User: A methionine sits on a helix amid the hydrophobic and charged residues of this site on small, acid-soluble spore protein I. What suits an antibody Fv here?

Target: MPITMDLRQAIVHKVHGKSEADLTDMIIGSVDGPEAALPGLGVILEIAWKHMSPNQQQDFVHLAHEQIDKIKPVPLT

Starting Fv: VH: QVQLVQSGAEVKKPGASVKVSCKAFGYTFTDYYIHWVRQAPGQGLEWVGWIIAHNGYTKYAQKFQGRVTMTRDTSISTAYMELSRLRSDDTAVYYCARSRPGLLDQPLDVWGQGTMVTVSS VL: DIQMTQSPSSVSASVGDRVTIACRASQDISDELNWYQQRPGKAPQLLIYAASSLQSGVPSRFSGSGSGTDFTLTINSLQPEDFATYYCQQDYYTPWTFGGGTKLEIK

Computed backbone of the complex, before any changes:
Amino acid sequence: MPITMDLRQAIVHKVHGKSEADLTDMIIGSVDGPEAALPGLGVILEIAWKHMSPNQQQDFVHLAHEQIDKIKPVPLT
Amino acid sequence: QVQLVQSGAEVKKPGASVKVSCKAFGYTFTDYYIHWVRQAPGQGLEWVGWIIAHNGYTKYAQKFQGRVTMTRDTSISTAYMELSRLRSDDTAVYYCARSRPGLLDQPLDVWGQGTMVTVSS
Amino acid sequence: DIQMTQSPSSVSASVGDRVTIACRASQDISDELNWYQQRPGKAPQLLIYAASSLQSGVPSRFSGSGSGTDFTLTINSLQPEDFATYYCQQDYYTPWTFGGGTKLEIK
Repeated sequence: MPITMDLRQAIVHKVHGKSEADLTDMIIGSVDGPEAALPGLGVILEIAWKHMSPNQQQDFVHLAHEQIDKIKPVPLT
Repeated sequence: QVQLVQSGAEVKKPGASVKVSCKAFGYTFTDYYIHWVRQAPGQGLEWVGWIIAHNGYTKYAQKFQGRVTMTRDTSISTAYMELSRLRSDDTAVYYCARSRPGLLDQPLDVWGQGTMVTVSS
Repeated sequence: DIQMTQSPSSVSASVGDRVTIACRASQDISDELNWYQQRPGKAPQLLIYAASSLQSGVPSRFSGSGSGTDFTLTINSLQPEDFATYYCQQDYYTPWTFGGGTKLEIK
């Protein structure tokens, strides 16, 4: 029986019921990992972002902005 | 083709350590975890732990915590498992196997040929 | 730790038979269940992942079903090369755990 699941629900299915330690392991394994793991990180961030305070959101963006500017883009070919 | 090739058999005395290697061929080593799974003679399979190839982070089954160390060298696409303070009940074939990260399906889709480690007095 | 219980521990069957192997998890593991075949003296080989997805290159006579706690591997029309030991394994929580195995023998 095929079940059509959007990407958000596919990731929720993977992470629902997992402990914080397991979720940490899943995030650690995805950072700098295969490109296929990026959507999962995105869904997790989206879930967390919606429940962050304005200060938490600002801290996250500040850190990301500081670190992004240190990354040199690979030239487009 | 995609394969994992392990180092040769080892015979050790109780109290010693063993380090087994697992070299990857035919795929991007840093895209996968390397797991270690052992099988005592005539017995089933037991998960020892995993290492994330791209960052070196590890997770070990509790019974091996404190005795096992997993490492890798990405420059030669090789993972290692070292087991210390060996006991006779560590006698087993030790397999390496790969999986994708946990936000993807994680079957052990490619296995090494196994390394027999014999611990005897 | 999640315990995986396989039954039967062994089964005798003839070429052409249909065989069913059961695997039960001690808690709900969703569809995070894999099946492996191990021939004597060889490393295990992946057959089924995510409970029911057939690994590339595995004959279609192998199929998996189930979710939650109860899972089944079915082999239709046994072939001589199918006489081996079969293991289920969960990848839901660490430590990852295997069933005790089911040895499939020629009758």

Reply: Comparing replacements gives clues. Every structure and binding change here comes from a model's prediction of the interface, not from measurement. Each candidate is compared with the parent, the best design so far. Numbering is sequential along each chain. Antibody residues carry VH or VL, and all others belong to the target.

User: What happens with VH His54Lys and VH Gly102Pro?

Reply: The pair is computed to be strongly unfavorable. In the parent, VH His54 hydrogen-bonds to the Gly29 backbone and rests against Asp32 and Gly33, while VH Gly102 grazes Lys14 and Met26. The candidate has no reliable placement, so contacts cannot explain the result.

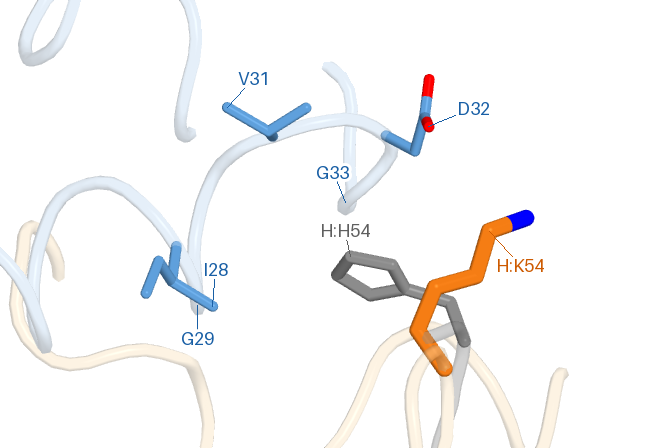
VH His54Lys near Gly29 and Asp32, with the old side chain gray, the new one orange and target residues blue. Throughout, dashed lines are the polar contacts of just the one model drawn; only those that persist from model to model count as bonds in the text.

User: And VL Tyr93Ser?

Reply: This replacement is computed to be favorable and carries forward. The tyrosine lies against Lys18 and Asp22 and hydrogen-bonds to the Gly17 backbone. Serine bonds to Asp22 instead, while VL Tyr92 takes over the Gly17 bond. A small hydroxyl side chain probably suits the nearby carboxylate.

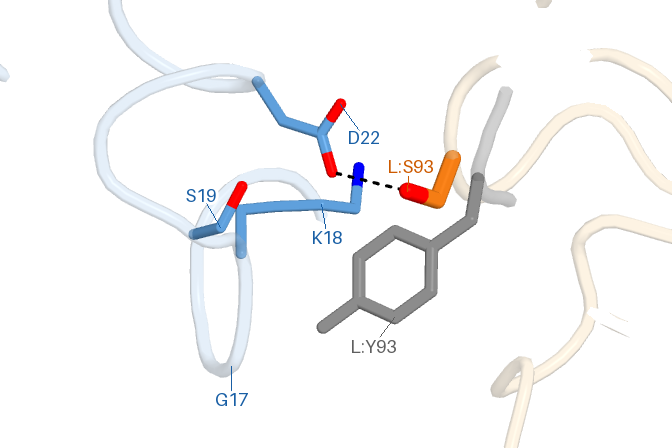
VL Tyr93Ser beside Gly17, Lys18 and Asp22.

User: What about VH Gly102Phe with VL Tyr92Phe?

Reply: Together they are computed to be favorable, giving a new parent. VH Phe102, in CDR-H3, spreads across Lys18, Asp22, Asp25 and Met26, and its backbone bonds to Lys14. VL Phe92 touches Gly17 and Lys18 without the tyrosine's hydrogen bond. Lys14 trades its salt bridge with VH Asp105 for bonds to VH Leu104 and VH Gln106. Added burial may help, though neither replacement is isolated.

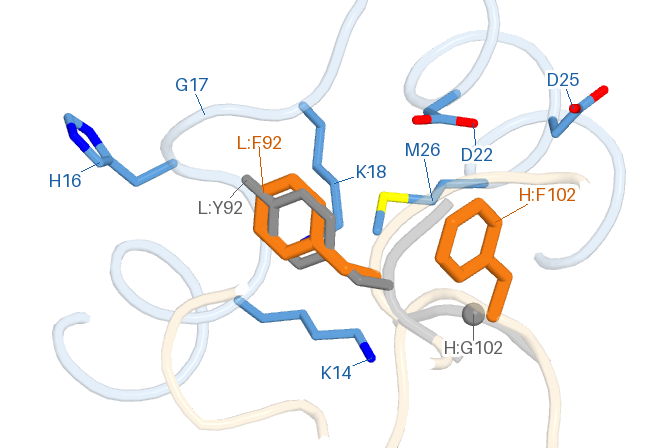
VL Tyr92Phe and VH Gly102Phe among Lys14, Lys18, Asp22 and Met26.

User: How do VH Tyr57Arg and VH Phe102Thr fare?

Reply: They are computed to be unfavorable. VH Arg57 keeps the contact with Ile28, but VH Thr102 only skims the surface the ring covers and loses the backbone bond to Lys14, a plausible cost.

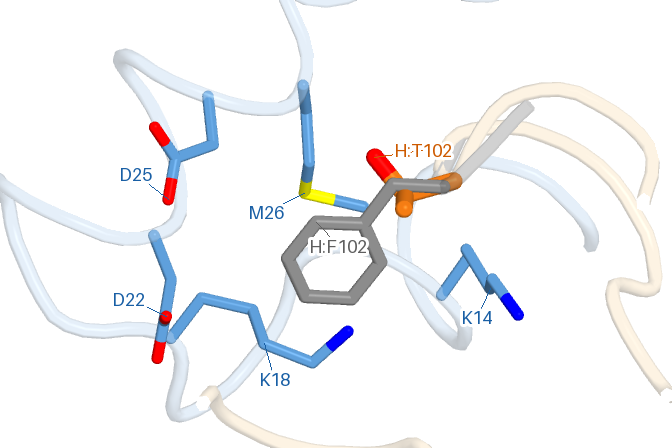
VH Phe102Thr near Lys14, Asp25 and Met26.

User: Take VH Leu104Ile, VL Asp31Leu and VL Ser93Gly.

Reply: The computed effect is unfavorable. VH Ile104 keeps Ala36 and adds Ala37 but drops its backbone bond to Lys14. VL Leu31 loses a faint contact with His13, and VL Gly93 gives up the Asp22 bond, although VL Thr94 gains one. Lost polar contacts may outweigh the added packing.

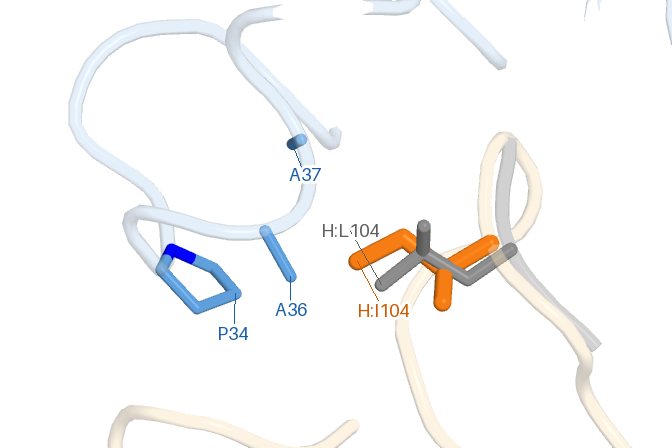
VH Leu104Ile beside Pro34, Ala36 and Ala37.

User: What of VH Ile52Ser, VL Phe92Glu and VL Ser93Ile?

Reply: This candidate is computed to be strongly unfavorable. The parent's residues meet Gly29, Gly17, Lys18 and Asp22, but the new complex is too uncertain to show which contacts survive.

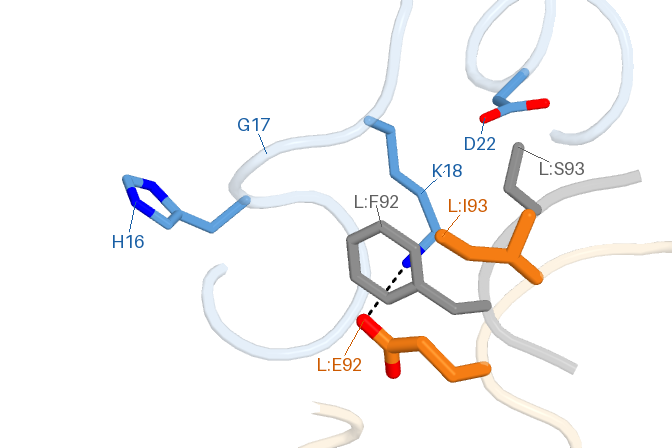
VL Phe92Glu and VL Ser93Ile near Gly17, Lys18 and Asp22.

User: And VH Asn55Gly with VL Phe92Tyr?

Reply: That combination is computed to be unfavorable. Glycine removes the amide that bonds to the Ile28 backbone. VL Tyr92 regains its Gly17 bond and VH His54 bonds to Gly29, apparently without compensating.

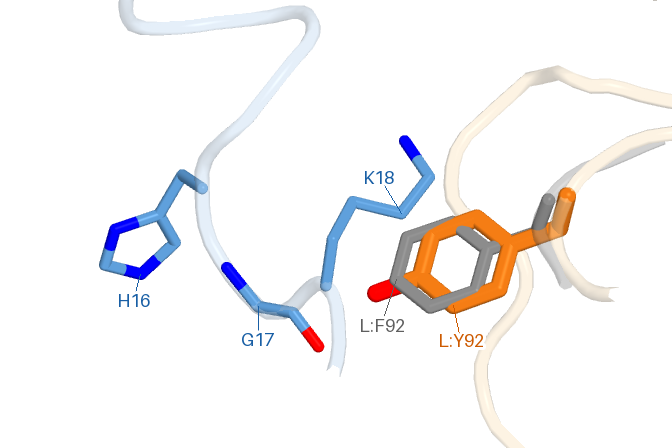
VL Phe92Tyr beside His16, Gly17 and Lys18.

User: What do VH Leu103Arg and VL Phe92His do?

Reply: Their effect is computed to be highly unfavorable. VH Leu103 nestles against Met26 and Gly40, whereas arginine lies by Ala36, perhaps because its charge suits that nonpolar patch poorly. VL His92 keeps only Lys18, and VH Phe102 loses its contacts with Lys18 and Asp22 and its bond to Lys14.

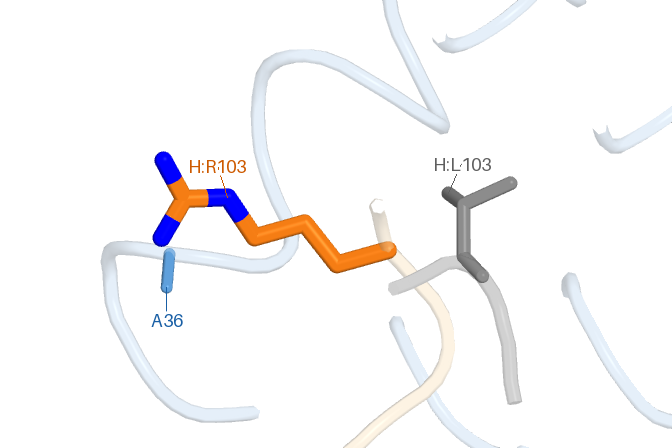
VH Leu103Arg near Ala36, with the old binder laid onto the new pose.

User: How about VH Tyr57Pro, VL Asp31Glu and VL Ser93Lys?

Reply: The trio is computed to be strongly unfavorable. VH Pro57 still touches Ile28 and VL Glu31 gains a bond to His13, while VL Lys93 meets Asp22 without serine's hydrogen bond. These contacts hardly explain so large a drop, though proline might strain CDR-H2.

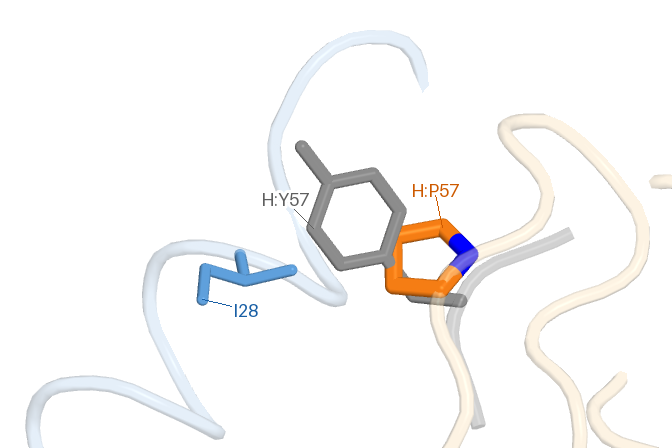
VH Tyr57Pro beside Ile28.

User: And VH Phe102Gly, VH Leu103Phe and VL Trp96Tyr?

Reply: This set is computed to be favorable and becomes the parent. VH Phe103 keeps Met26 and Gly40 and also reaches Ile11, Val15, Ile27, Ser30 and Ile44, a largely hydrophobic pocket between helices. VH Gly102 surrenders its ring's contacts, the VH Asp105 salt bridge to Lys14 returns, and neither residue at VL 96 has a steady target contact. Filling the pocket is the likeliest benefit, but the three replacements come together.

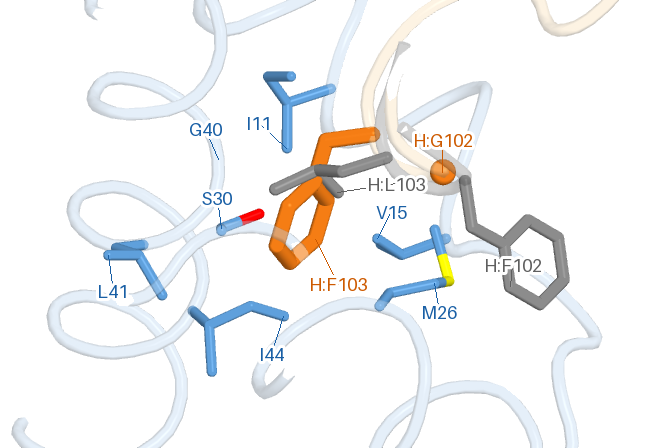
VH Leu103Phe and VH Phe102Gly with Ile11, Val15, Met26 and Ile44.

User: What about VH Asp31Met with VL Phe92Trp?

Reply: The pair is computed to be unfavorable. VH Met31 still rests on Pro34, and VL Trp92 keeps phenylalanine's contacts while adding His16. The contacts leave the decline unexplained.

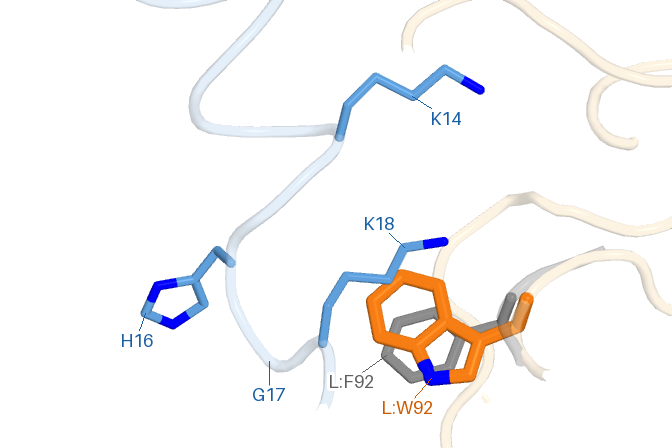
VL Phe92Trp near His16, Gly17 and Lys18.

User: Consider VH Tyr33Lys, VH Pro101Val and VL Ser93Met.

Reply: Here the computed result is unfavorable. VH Val101 keeps Pro34 and adds Gly29, but VH Lys33 loses the ring's contact with Gly29 and VL Met93 only brushes Asp22. Glycine leaves the helix backbone exposed, which may favor a flat ring over lysine.

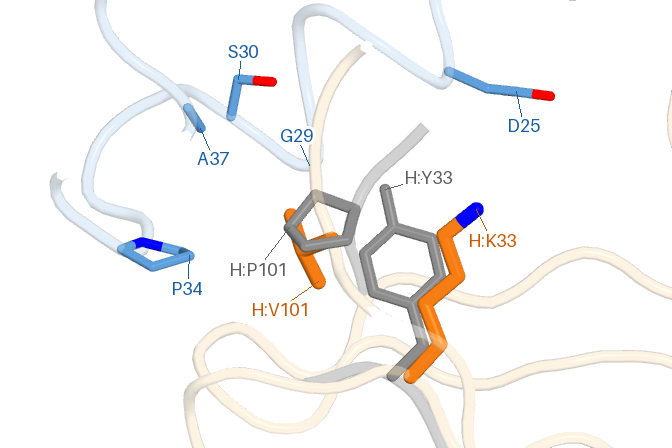
VH Pro101Val and VH Tyr33Lys around Gly29 and Pro34.

User: What follows from VH His54Leu, VH Phe103Ser and VL Glu32Gln?

Reply: They are computed to be strongly unfavorable. VH Ser103 touches only Met26, leaving the pocket mostly empty. VH Leu54 cannot make histidine's bond to Gly29, and VL Gln32 turns a salt bridge with Lys18 into a hydrogen bond. Each loss could contribute.

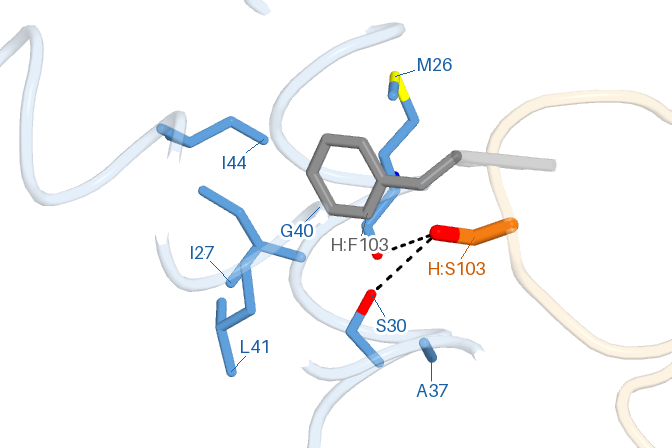
VH Phe103Ser with Met26, Ile27, Gly40 and Ile44.

User: And VH Asp31Leu plus VH Asn55His?

Reply: This candidate is computed to be unfavorable. VH Leu31 adds Gly33 to its Pro34 contact, and VH His55 bonds to the backbone of Val31 as well as Ile28. However, VH His54 no longer presses on Gly33, nor VH Lys59 on Asp25, so the new side chains may unsettle CDR-H2.

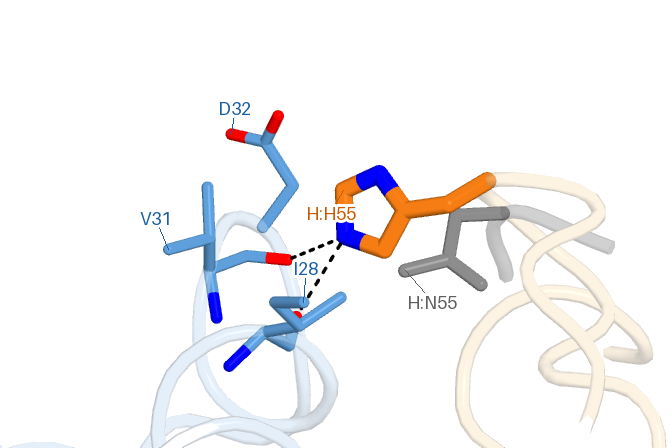
VH Asn55His beside Ile28, Val31 and Asp32.

User: What does VL Phe92Glu do alone?

Reply: By itself it is computed to be unfavorable. Glutamate keeps the Lys18 contacts and adds a salt bridge, but leaves Gly17. A ring covering this loop seems worth more than another charge pair.

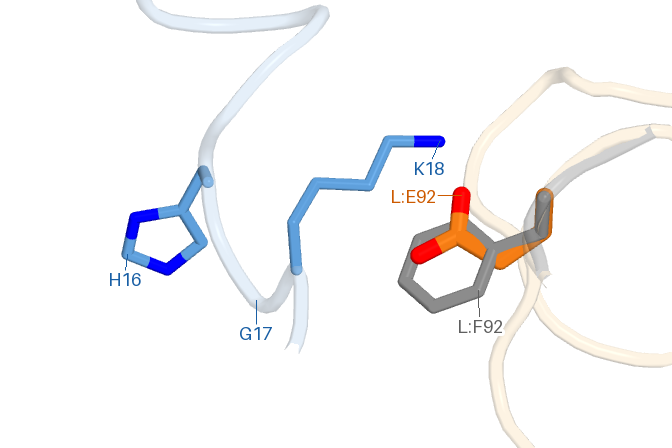
VL Phe92Glu beside His16, Gly17 and Lys18.

User: How do VH His54Arg and VL Ser93Asn compare?

Reply: Against the parent, they are computed to be highly unfavorable. VL Asn93 preserves the Asp22 bond, while VH Arg54 bonds to the backbone of Asp32 instead of Gly29 and loses Gly33. A long, charged side chain may fit this turn poorly.

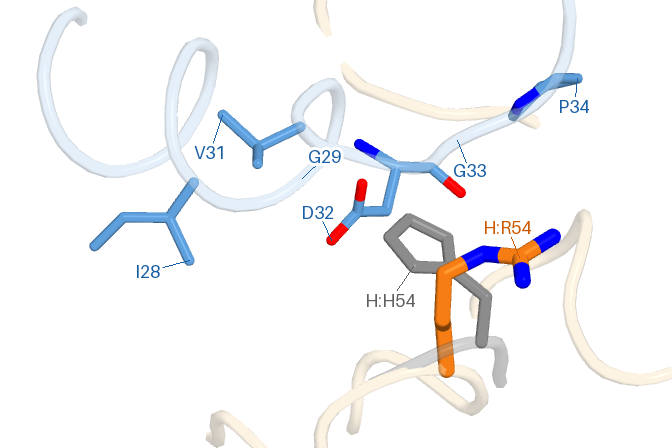
VH His54Arg near Gly29, Asp32 and Gly33.

User: And VH Asp31Val, VH Tyr33Thr and VH Phe103Met?

Reply: The combination is computed to be unfavorable. VH Val31 keeps Pro34, but VH Thr33 loses Gly29, and VH Met103 occupies the pocket without reaching Ile11 or Val15. The VH Asp105 salt bridge also goes. Losing both rings probably loosens the fit.

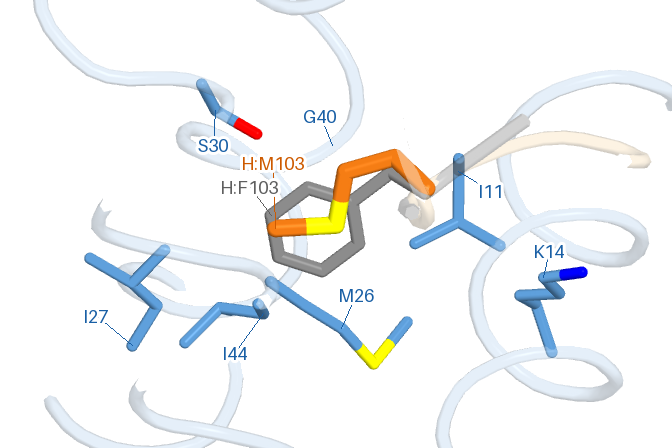
VH Phe103Met among Ile11, Met26, Ile27 and Ile44.

User: Which design comes out best, and what does this target want?

Reply: The best carries VH Leu103Phe, VL Tyr92Phe, VL Tyr93Ser and VL Trp96Tyr. It is computed to be far more favorable than the start, with moderate confidence in its interface.

Its sequence: VH: QVQLVQSGAEVKKPGASVKVSCKAFGYTFTDYYIHWVRQAPGQGLEWVGWIIAHNGYTKYAQKFQGRVTMTRDTSISTAYMELSRLRSDDTAVYYCARSRPGFLDQPLDVWGQGTMVTVSS VL: DIQMTQSPSSVSASVGDRVTIACRASQDISDELNWYQQRPGKAPQLLIYAASSLQSGVPSRFSGSGSGTDFTLTINSLQPEDFATYYCQQDFSTPYTFGGGTKLEIK

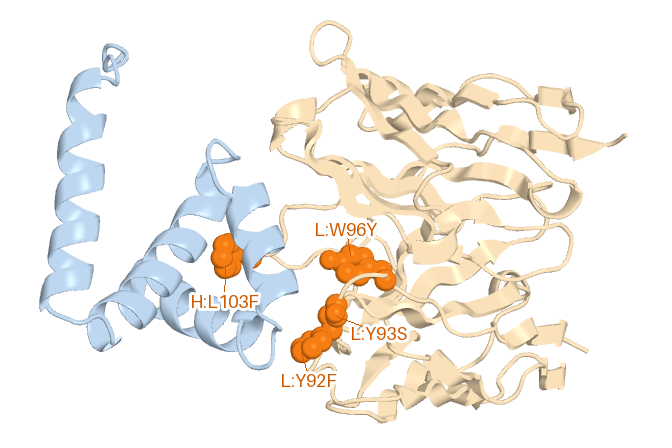
The whole complex, with the target pale blue, the binder pale orange and side chains that differ from the start as orange spheres.

The predictions favor an aromatic side chain at VH 103, filling the pocket around Met26, with glycine beside it at VH 102. When VH 103 is leucine, phenylalanine at VH 102 appears useful. They also favor phenylalanine at VL 92 over Gly17 and Lys18, and serine at VL 93 bonding to Asp22. Only those two VL preferences have support from single replacements, so the rest are inferred from combinations.

Around this core, the favored design keeps VH Tyr33 against Gly29, and VH His54 and VH Asn55 bonded to the target backbone. Salt bridges join VH Lys59 to Asp25, VH Asp105 to Lys14 and VL Glu32 to Lys18. The predictions argue against charged or small polar residues at VH 103, long basic residues at VH 54, and glutamate at VL 92, even though it adds a salt bridge.